# A nanobody against an Hpt domain

One glutamate sits in the middle of this site, on a helix, with hydrophobic side chains on one flank and more acids nearby. It belongs to our target, an Hpt domain-containing protein from Rhodobacterales.

The target sequence: MMNEQMIPGIGRIRARFLEMLPDRLNELEDFFAEMQEDSLDMEALDQSQGILHKIAGTAGTLGLQELGDMARTCENNIVGLMKNGTPDLEQVFIDLGRFFAIAEEALEDWPVAQAKYA

The starting nanobody: EVQLVESGGGLVQAGGSLRLSCAASGRDFRRYGMGWFRQAPGKERTFVARIDSIVDITYYADSVKGRFTISRDNAKNTVYLQMNSLKPEDTAIYYCAALRRSRGLYEPEYWGQGTQVTVSS

In silico complex, binder last:
């Protein structure tokens, strides 16, 4: 229930966050599109964890707790991959997929026409 | 720029199966989600199935869930639609599309020319 007893102005901040979220998802997809376990792009990983860090720090206060929690998981996985090589890239992809699914659910509540194809 | 060519359409009896293929050429195939859409005579083009760009997440229209399976092979730049338990109402031109997120959701950016699927009683 997004509108229940929230901080004043929170609805506007949530709306702006959701408006920008698709661009963040596209950036994440672009960073990982060509990445392979034997040729990790450390700059792309670093930028990706930065995007996820901001989402994780913000989403919960906007009533998007599940999105924020999953962003944190993905951020931690990427940091671990960069520092220790674990979890591996396959696990990073699996959790990113879960994050994208949660993000799409949040966007489907957004009042933009979303199923009109043609 | 992405170019898409569908194949595998044809005539099949109700209850039968077909596998559609969509070969992509051009740069950056892996950055696109891929989708199948269909258009019956006199109707609008409608969503059938989608597969995300870097993960194995799939989505299906209710009318095909459990019967159709979308998959992709990034090494071959190809996306597939396995269609089982076909019904006459599945008759349509099937279009492959390359998808990018815009204004919240995946939207078609590039289209193939389509392949006809006809399901007879």

Every structure here is a model, and every effect on binding comes from calculation rather than experiment. Numbering runs sequentially along each chain, not by an antibody scheme.

That glutamate is the target's Glu29, approached by the binder's CDR2 and CDR3. We compare each mutant with the reference, meaning the best design so far.

## The acidic patch and its edges

We begin with p.Tyr106Phe in the binder's CDR3, where the tyrosine hydrogen-bonds to target Glu29. Predicted binding is essentially unchanged. Phenylalanine loses that bond and only grazes target Glu104, Ala115 and Tyr117, so the hydroxyl seems dispensable. We keep the starting design.

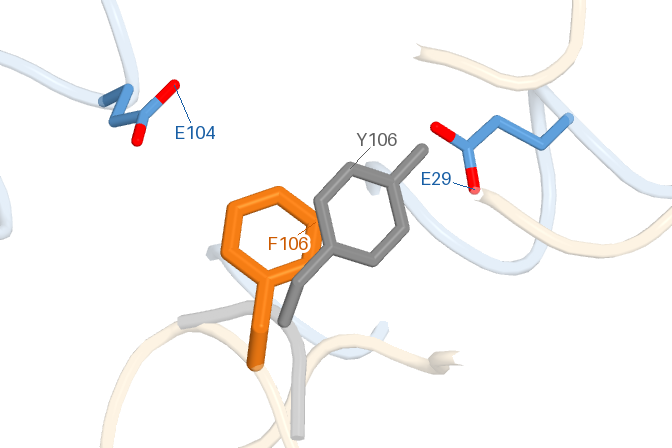
The p.Tyr106Phe swap, with the old side chain gray, the new one orange, and target Glu29 and Glu104 blue. Only one of the repeated predictions is pictured each time, with dashes for its possible hydrogen bonds; the discussion ignores those that don't recur across predictions.

In CDR1, p.Asp28Pro replaces an aspartate lying near the like charge of target Glu34. The swap is predicted to be tolerated, with no real gain. Proline packs against Glu34, but contacts elsewhere with target Asn26, Ala33 and Ala118 disappear, perhaps offsetting the relief from repulsion. Asp28 stays.

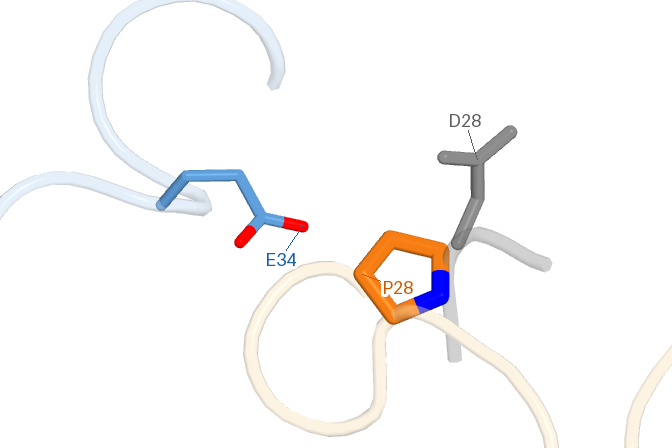
The p.Asp28Pro swap beside target Glu34.

Next, p.Arg50Ile and p.Tyr59Glu come together in CDR2. The arginine forms a salt bridge with target Glu104, and the tyrosine hydrogen-bonds to the same acid. Computed binding goes down sharply, and the model cannot place the binder reliably. Removing a positive charge while adding a negative one plausibly suits Glu104 poorly, though we cannot separate the swaps.

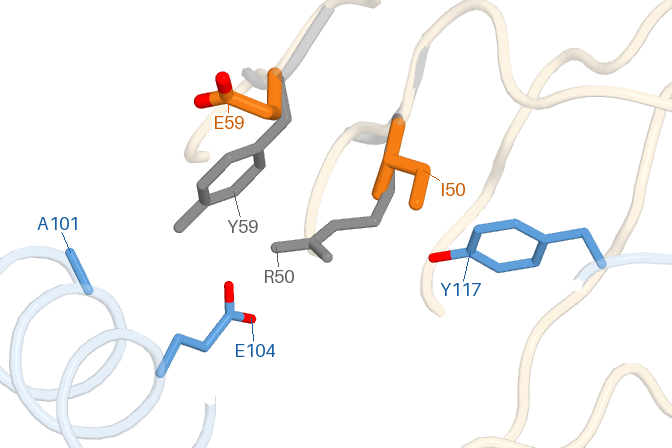
The p.Arg50Ile and p.Tyr59Glu mutant laid onto the earlier pose, with target Ala101, Glu104 and Tyr117.

## CDR3 and CDR1 along the Glu29 helix

Now consider p.Arg101Tyr in CDR3. This arginine rests on target Leu25, makes a backbone hydrogen bond to Asn26, and pairs with both Glu29 and Glu104. Predicted affinity increases. Tyrosine keeps the backbone bond, lies against target Pro22, Leu25, Asn26, Glu29 and Glu104, and hydrogen-bonds to Glu104. Meanwhile, binder Arg100 picks up a salt bridge to Glu29. The ring probably fills this partly hydrophobic surface better, while its neighbor supplies the charge. This mutant becomes the reference.

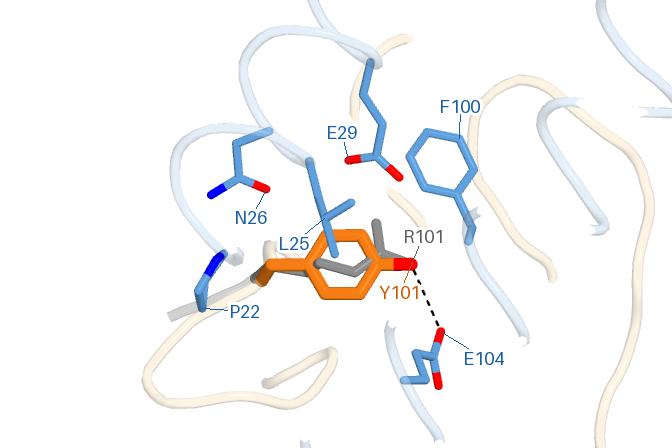
The p.Arg101Tyr swap among target Pro22, Leu25, Asn26, Glu29, Phe100 and Glu104.

On that background, we pair p.Tyr106Phe with p.Glu109Ile in CDR3. Tyr106 bonds to target Glu29, while Glu109 has no lasting contact with the target. Predicted binding is greatly reduced, with no dependable pose. Since the phenylalanine was tolerated earlier, suspicion falls on the isoleucine or the combination, but the contacts offer no explanation.

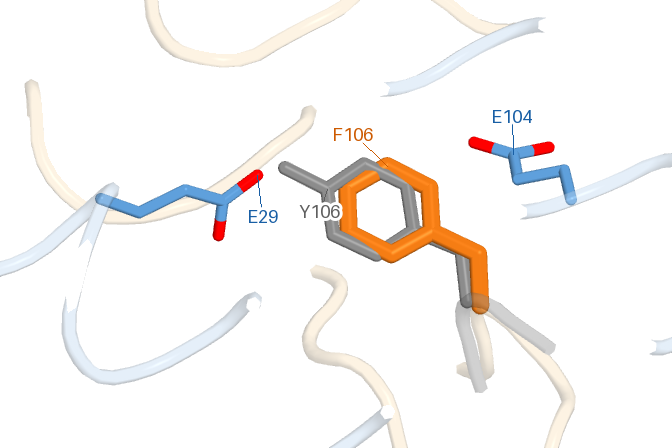
The p.Tyr106Phe swap from this pair, with target Glu29 and Glu104.

Back in CDR1, p.Arg30Trp replaces an arginine that touches target Ala33 and Glu34 and hydrogen-bonds to the Ala33 backbone. This is predicted to be severely damaging, and the binding mode becomes uncertain. A rigid, neutral indole may fit this acidic edge less well than a flexible cation.

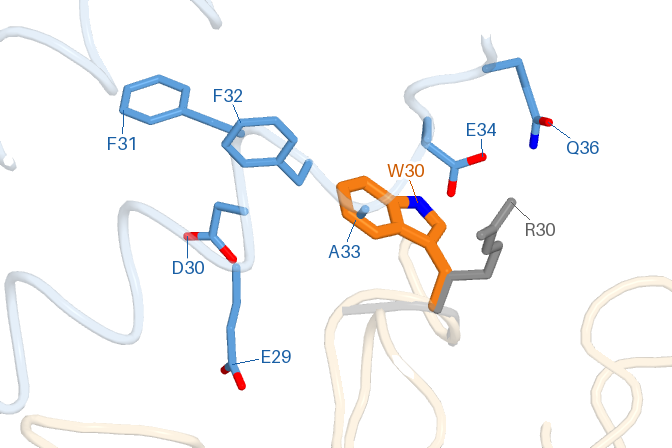
The p.Arg30Trp mutant laid onto the earlier pose, near target Asp30, Ala33, Glu34 and Gln36.

The next mutant combines p.Tyr101Val and p.Arg103Ser. Tyr101 covers the surface around target Leu25, whereas binder Arg103 just brushes Pro22, Val112 and Ala113. Predicted affinity decreases steeply, and no convincing complex emerges. Valine is probably too short to replace the ring, although losing the arginine's charge may also matter.

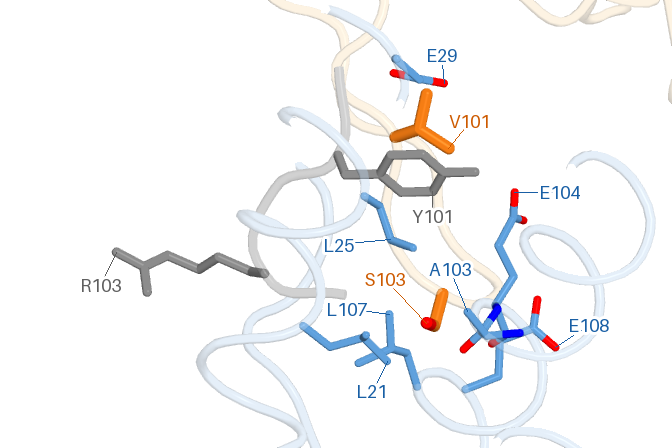
The p.Tyr101Val and p.Arg103Ser mutant laid onto the earlier pose, with target Leu25, Glu29, Glu104 and Leu107.

We return to p.Tyr106Phe alone, now with Tyr101 present, again removing the hydroxyl that bonds to target Glu29. Computed binding hardly moves. Phenylalanine settles against target Tyr117, and binder Tyr59 regains its bond to Glu104, while CDR2 loses packing on Phe32 and Gly97. This points to Ile109, alone or with Phe106, as the earlier pair's problem. The reference keeps Tyr106.

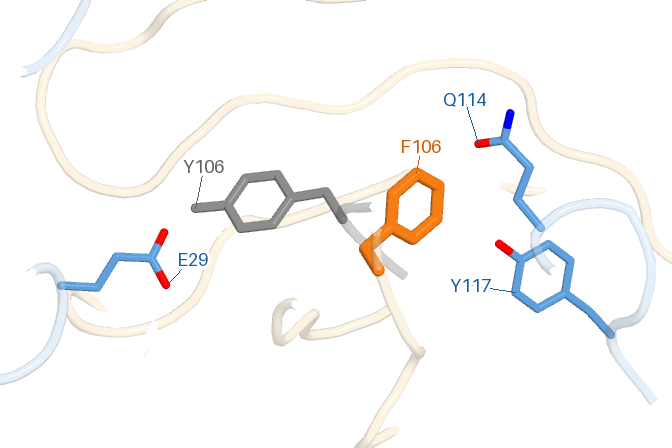
The p.Tyr106Phe swap with target Glu29, Gln114 and Tyr117.

Now p.Tyr101Glu joins p.Pro108Glu in CDR3. The tyrosine lies against target Glu29 and Glu104, and the proline only skims Tyr117. Computed binding drops a long way, leaving no trustworthy pose. Adding acids opposite an acidic surface probably causes repulsion, but neither swap is isolated here.

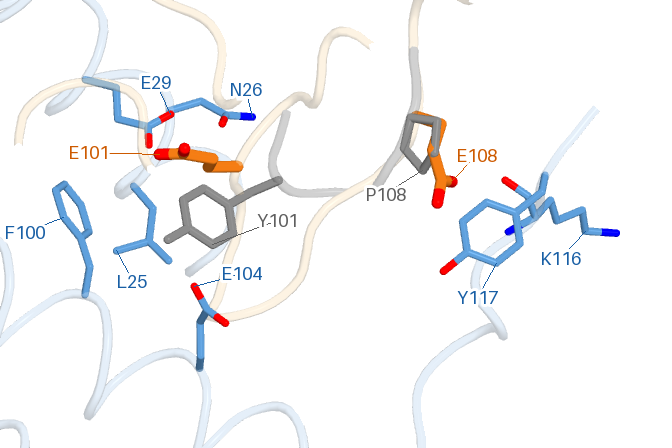
The p.Tyr101Glu and p.Pro108Glu mutant laid onto the earlier pose, with target Glu29, Glu104, Lys116 and Tyr117.

Another pair is p.Tyr59Gln with p.Tyr101Phe. In the reference, Tyr59 makes only glancing contact with target Ala101, while Tyr101 hydrogen-bonds to Glu104. Predicted binding is much reduced. Gln59 finds no stable partner, and binder Val55 leaves target Gly97. Phe101 loses the bond to Glu104, yet retains the packing and adds target Phe100. These modest changes do not readily explain so large a loss.

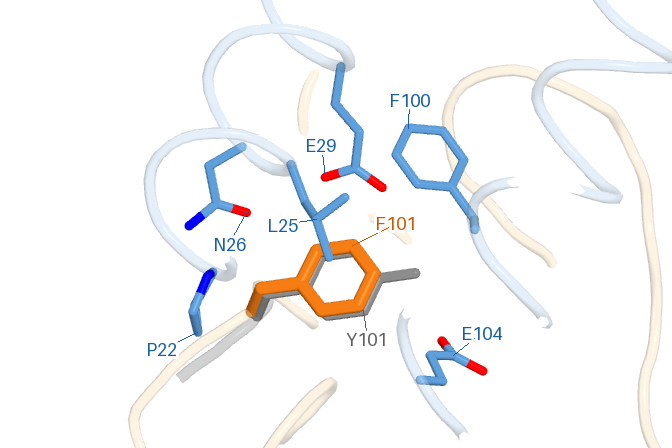
The p.Tyr101Phe swap from this pair, among target Pro22, Leu25, Asn26, Glu29, Phe100 and Glu104.

With p.Pro108Lys, we change only the proline at the fringe of target Tyr117. Predicted affinity decreases markedly. The lysine makes no persistent contact, so the contacts tell us little. An effect on the shape of CDR3 is one possibility.

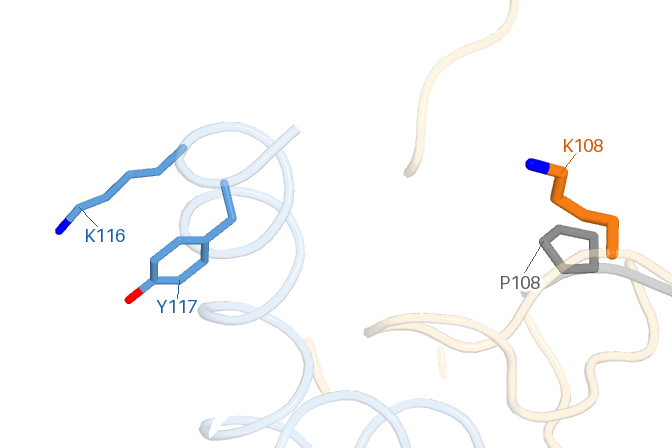
The p.Pro108Lys swap near target Lys116 and Tyr117.

Then comes p.Tyr101Asp, replacing the ring that spans target Pro22, Leu25, Glu29 and Glu104. The swap is predicted to be highly damaging, and the model finds no reliable placement. Aspartate likely gives up the packing while bringing negative charge between the target's glutamates.

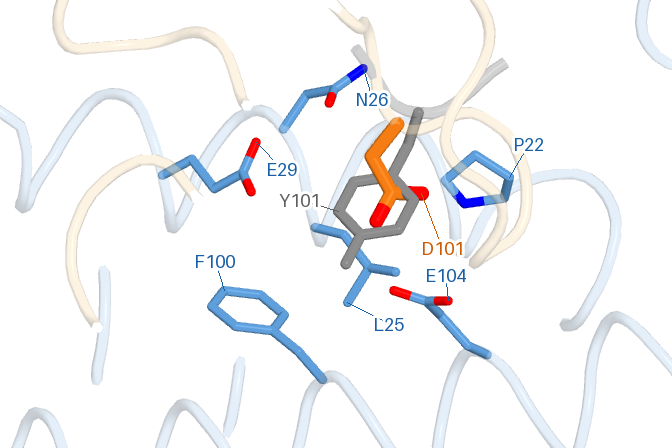
The p.Tyr101Asp mutant laid onto the earlier pose, with target Leu25, Glu29, Phe100 and Glu104.

Next door, p.Arg100Leu replaces the arginine that leans on target Asn26 and forms salt bridges with Glu29 and Asp30. Computed binding goes down heavily, and the pose is unresolved. Leucine can pack but cannot pair with acids, which suggests that charge matters at this position.

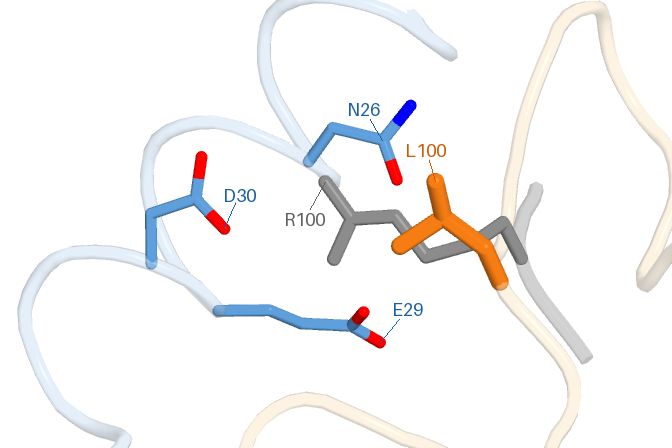
The p.Arg100Leu swap beside target Asn26, Glu29 and Asp30.

## CDR2 and the hydrophobic patch

Here p.Ile57Thr accompanies p.Tyr101Phe. Ile57 in CDR2 rests on target Gly97, and Tyr101 offers its hydroxyl to Glu104. Predicted binding is about the same, so the reference stands. Threonine loses steady contact, while phenylalanine packs against target Pro22, Leu25, Glu29 and Phe100 and keeps the backbone bond to Asn26. The ring thus seems to matter more than its hydroxyl, and the earlier loss with Phe101 probably involved Gln59.

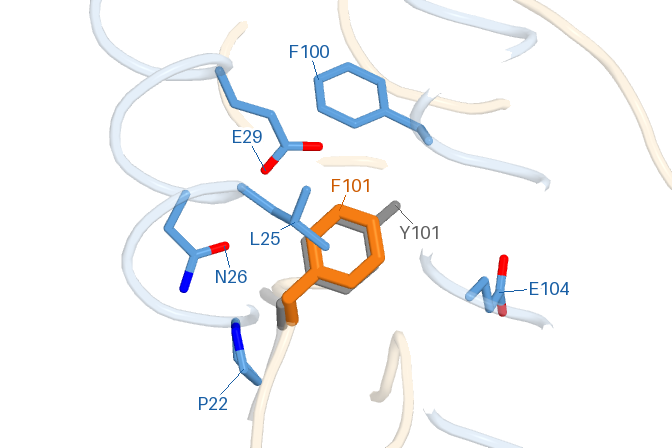
The p.Tyr101Phe swap from this mutant, with target Pro22, Leu25, Asn26, Glu29, Phe100 and Glu104.

Within CDR2, we combine p.Ile54Trp and p.Tyr59Phe. Ile54 nestles against target Glu29, Phe32, Phe93 and Phe100, while Tyr59 brushes Ala101. Predicted affinity decreases drastically, with no credible pose. Tryptophan may be too bulky for the space that isoleucine fills, though the missing hydroxyl at position 59 could contribute.

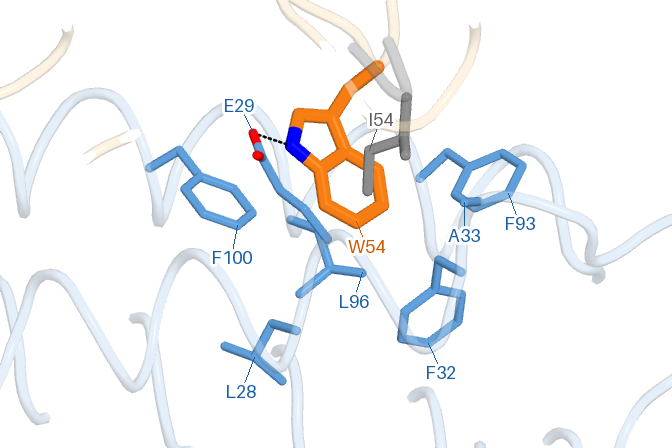
The p.Ile54Trp swap among target Glu29, Phe32, Ala33, Phe93 and Phe100.

## CDR3 between the helices

Further along CDR3 are p.Leu105Gly and p.Pro108Ala. The leucine lies against target Glu108, and the proline grazes Tyr117. Computed binding goes up substantially. Gly105 sits lightly by target Glu104, Leu107 and Glu108, and Ala108 has no steady partner. Elsewhere, binder Arg103 now packs on target Trp110, Asp52 no longer lies close to the like charge of Glu104, and Tyr101 loses its contacts with Glu104.

The smaller residues may let the loop settle more comfortably. However, the Trp110 and Asp52 changes also appeared in a mutant with no gain, so they cannot be the whole explanation. Neither swap can take the credit alone, and both enter the new reference.

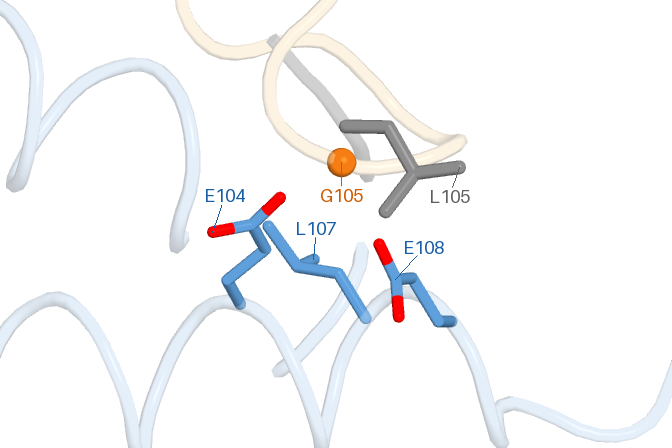
The p.Leu105Gly swap from this pair, beside target Glu104, Leu107 and Glu108.

In the same loop, p.Ser102Gly trims a serine that makes only light contact with target Pro22 and Leu107. Predicted binding is effectively unchanged. Glycine stays near the same residues, while binder Tyr101 gains packing on target Glu104 and Tyr106 gains a backbone hydrogen bond to it. The serine side chain apparently contributes little, and the reference remains as it is.

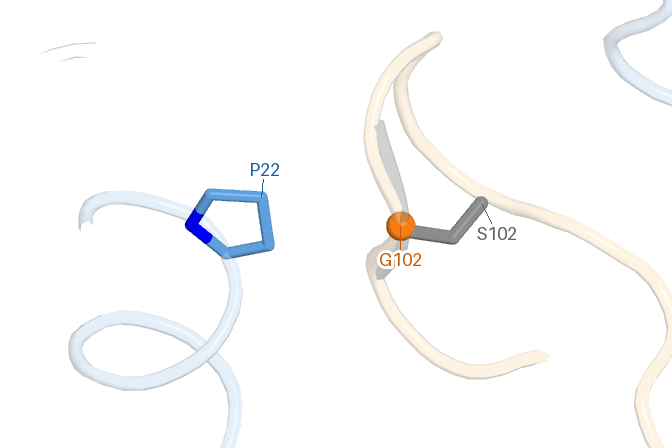
The p.Ser102Gly swap beside target Pro22.

With p.Tyr101Asn, we replace a ring that now covers target Pro22, Leu25, Asn26, Glu29 and Phe100. The swap is predicted to be strongly damaging. Asparagine keeps the backbone bond and adds hydrogen bonds to Asn26 and Glu29, but no longer packs on Glu29 or Phe100. Binder Ser53 also loses its hydrogen bond to Glu29. New polar contacts seem a poor substitute for a large side chain here.

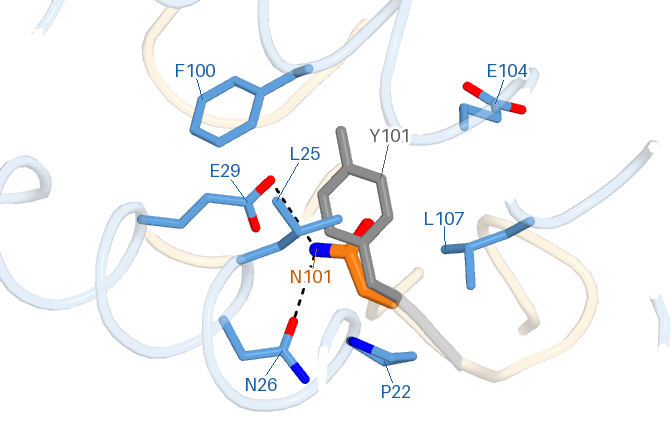
The p.Tyr101Asn swap among target Pro22, Leu25, Asn26, Glu29, Phe100, Glu104 and Leu107.

## What this target wants

The best design carries p.Arg101Tyr, p.Leu105Gly and p.Pro108Ala. Its predicted binding is greatly improved over the start, and its interface is modelled with confidence.

Its sequence is: EVQLVESGGGLVQAGGSLRLSCAASGRDFRRYGMGWFRQAPGKERTFVARIDSIVDITYYADSVKGRFTISRDNAKNTVYLQMNSLKPEDTAIYYCAALRYSRGGYEAEYWGQGTQVTVSS

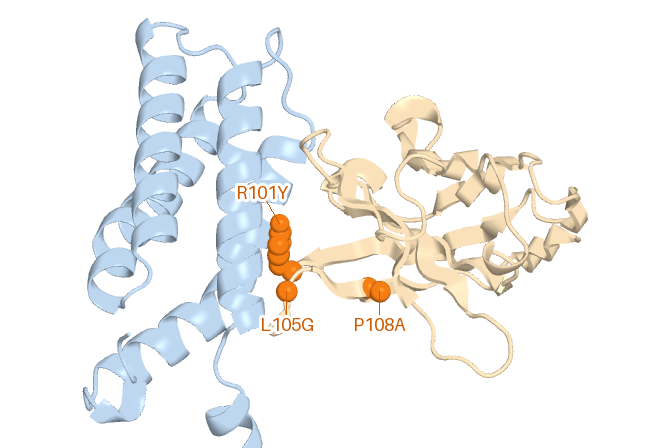
The final complex, with the target pale blue, the binder pale orange, and side chains that differ from the start as orange spheres.

The predictions favor an aromatic ring at binder position 101, over target Pro22, Leu25 and Phe100, with a backbone bond to Asn26. Around it, they favor positive charge facing the target's acids: Arg100 with Glu29 and Asp30, and Arg30 with Glu34. The final model also pairs binder Arg31 with Asp30 and Arg50 with Glu104, though neither is tested alone.

In CDR2, the model places medium-sized aliphatic side chains, Ile54 and Val55, on the target's hydrophobic patch around Phe93, while Ser53 bonds to Glu29. In CDR3, the small Gly105 and Ala108 are favored as a pair, and positions 102 and 106 allow conservative changes.

The predictions argue against short or acidic residues at 101, leucine at 100, tryptophan at 30 and lysine at 108. With less certainty, because they come only from paired swaps, they also discourage extra bulk at 54 and replacing Tyr59 or Glu109.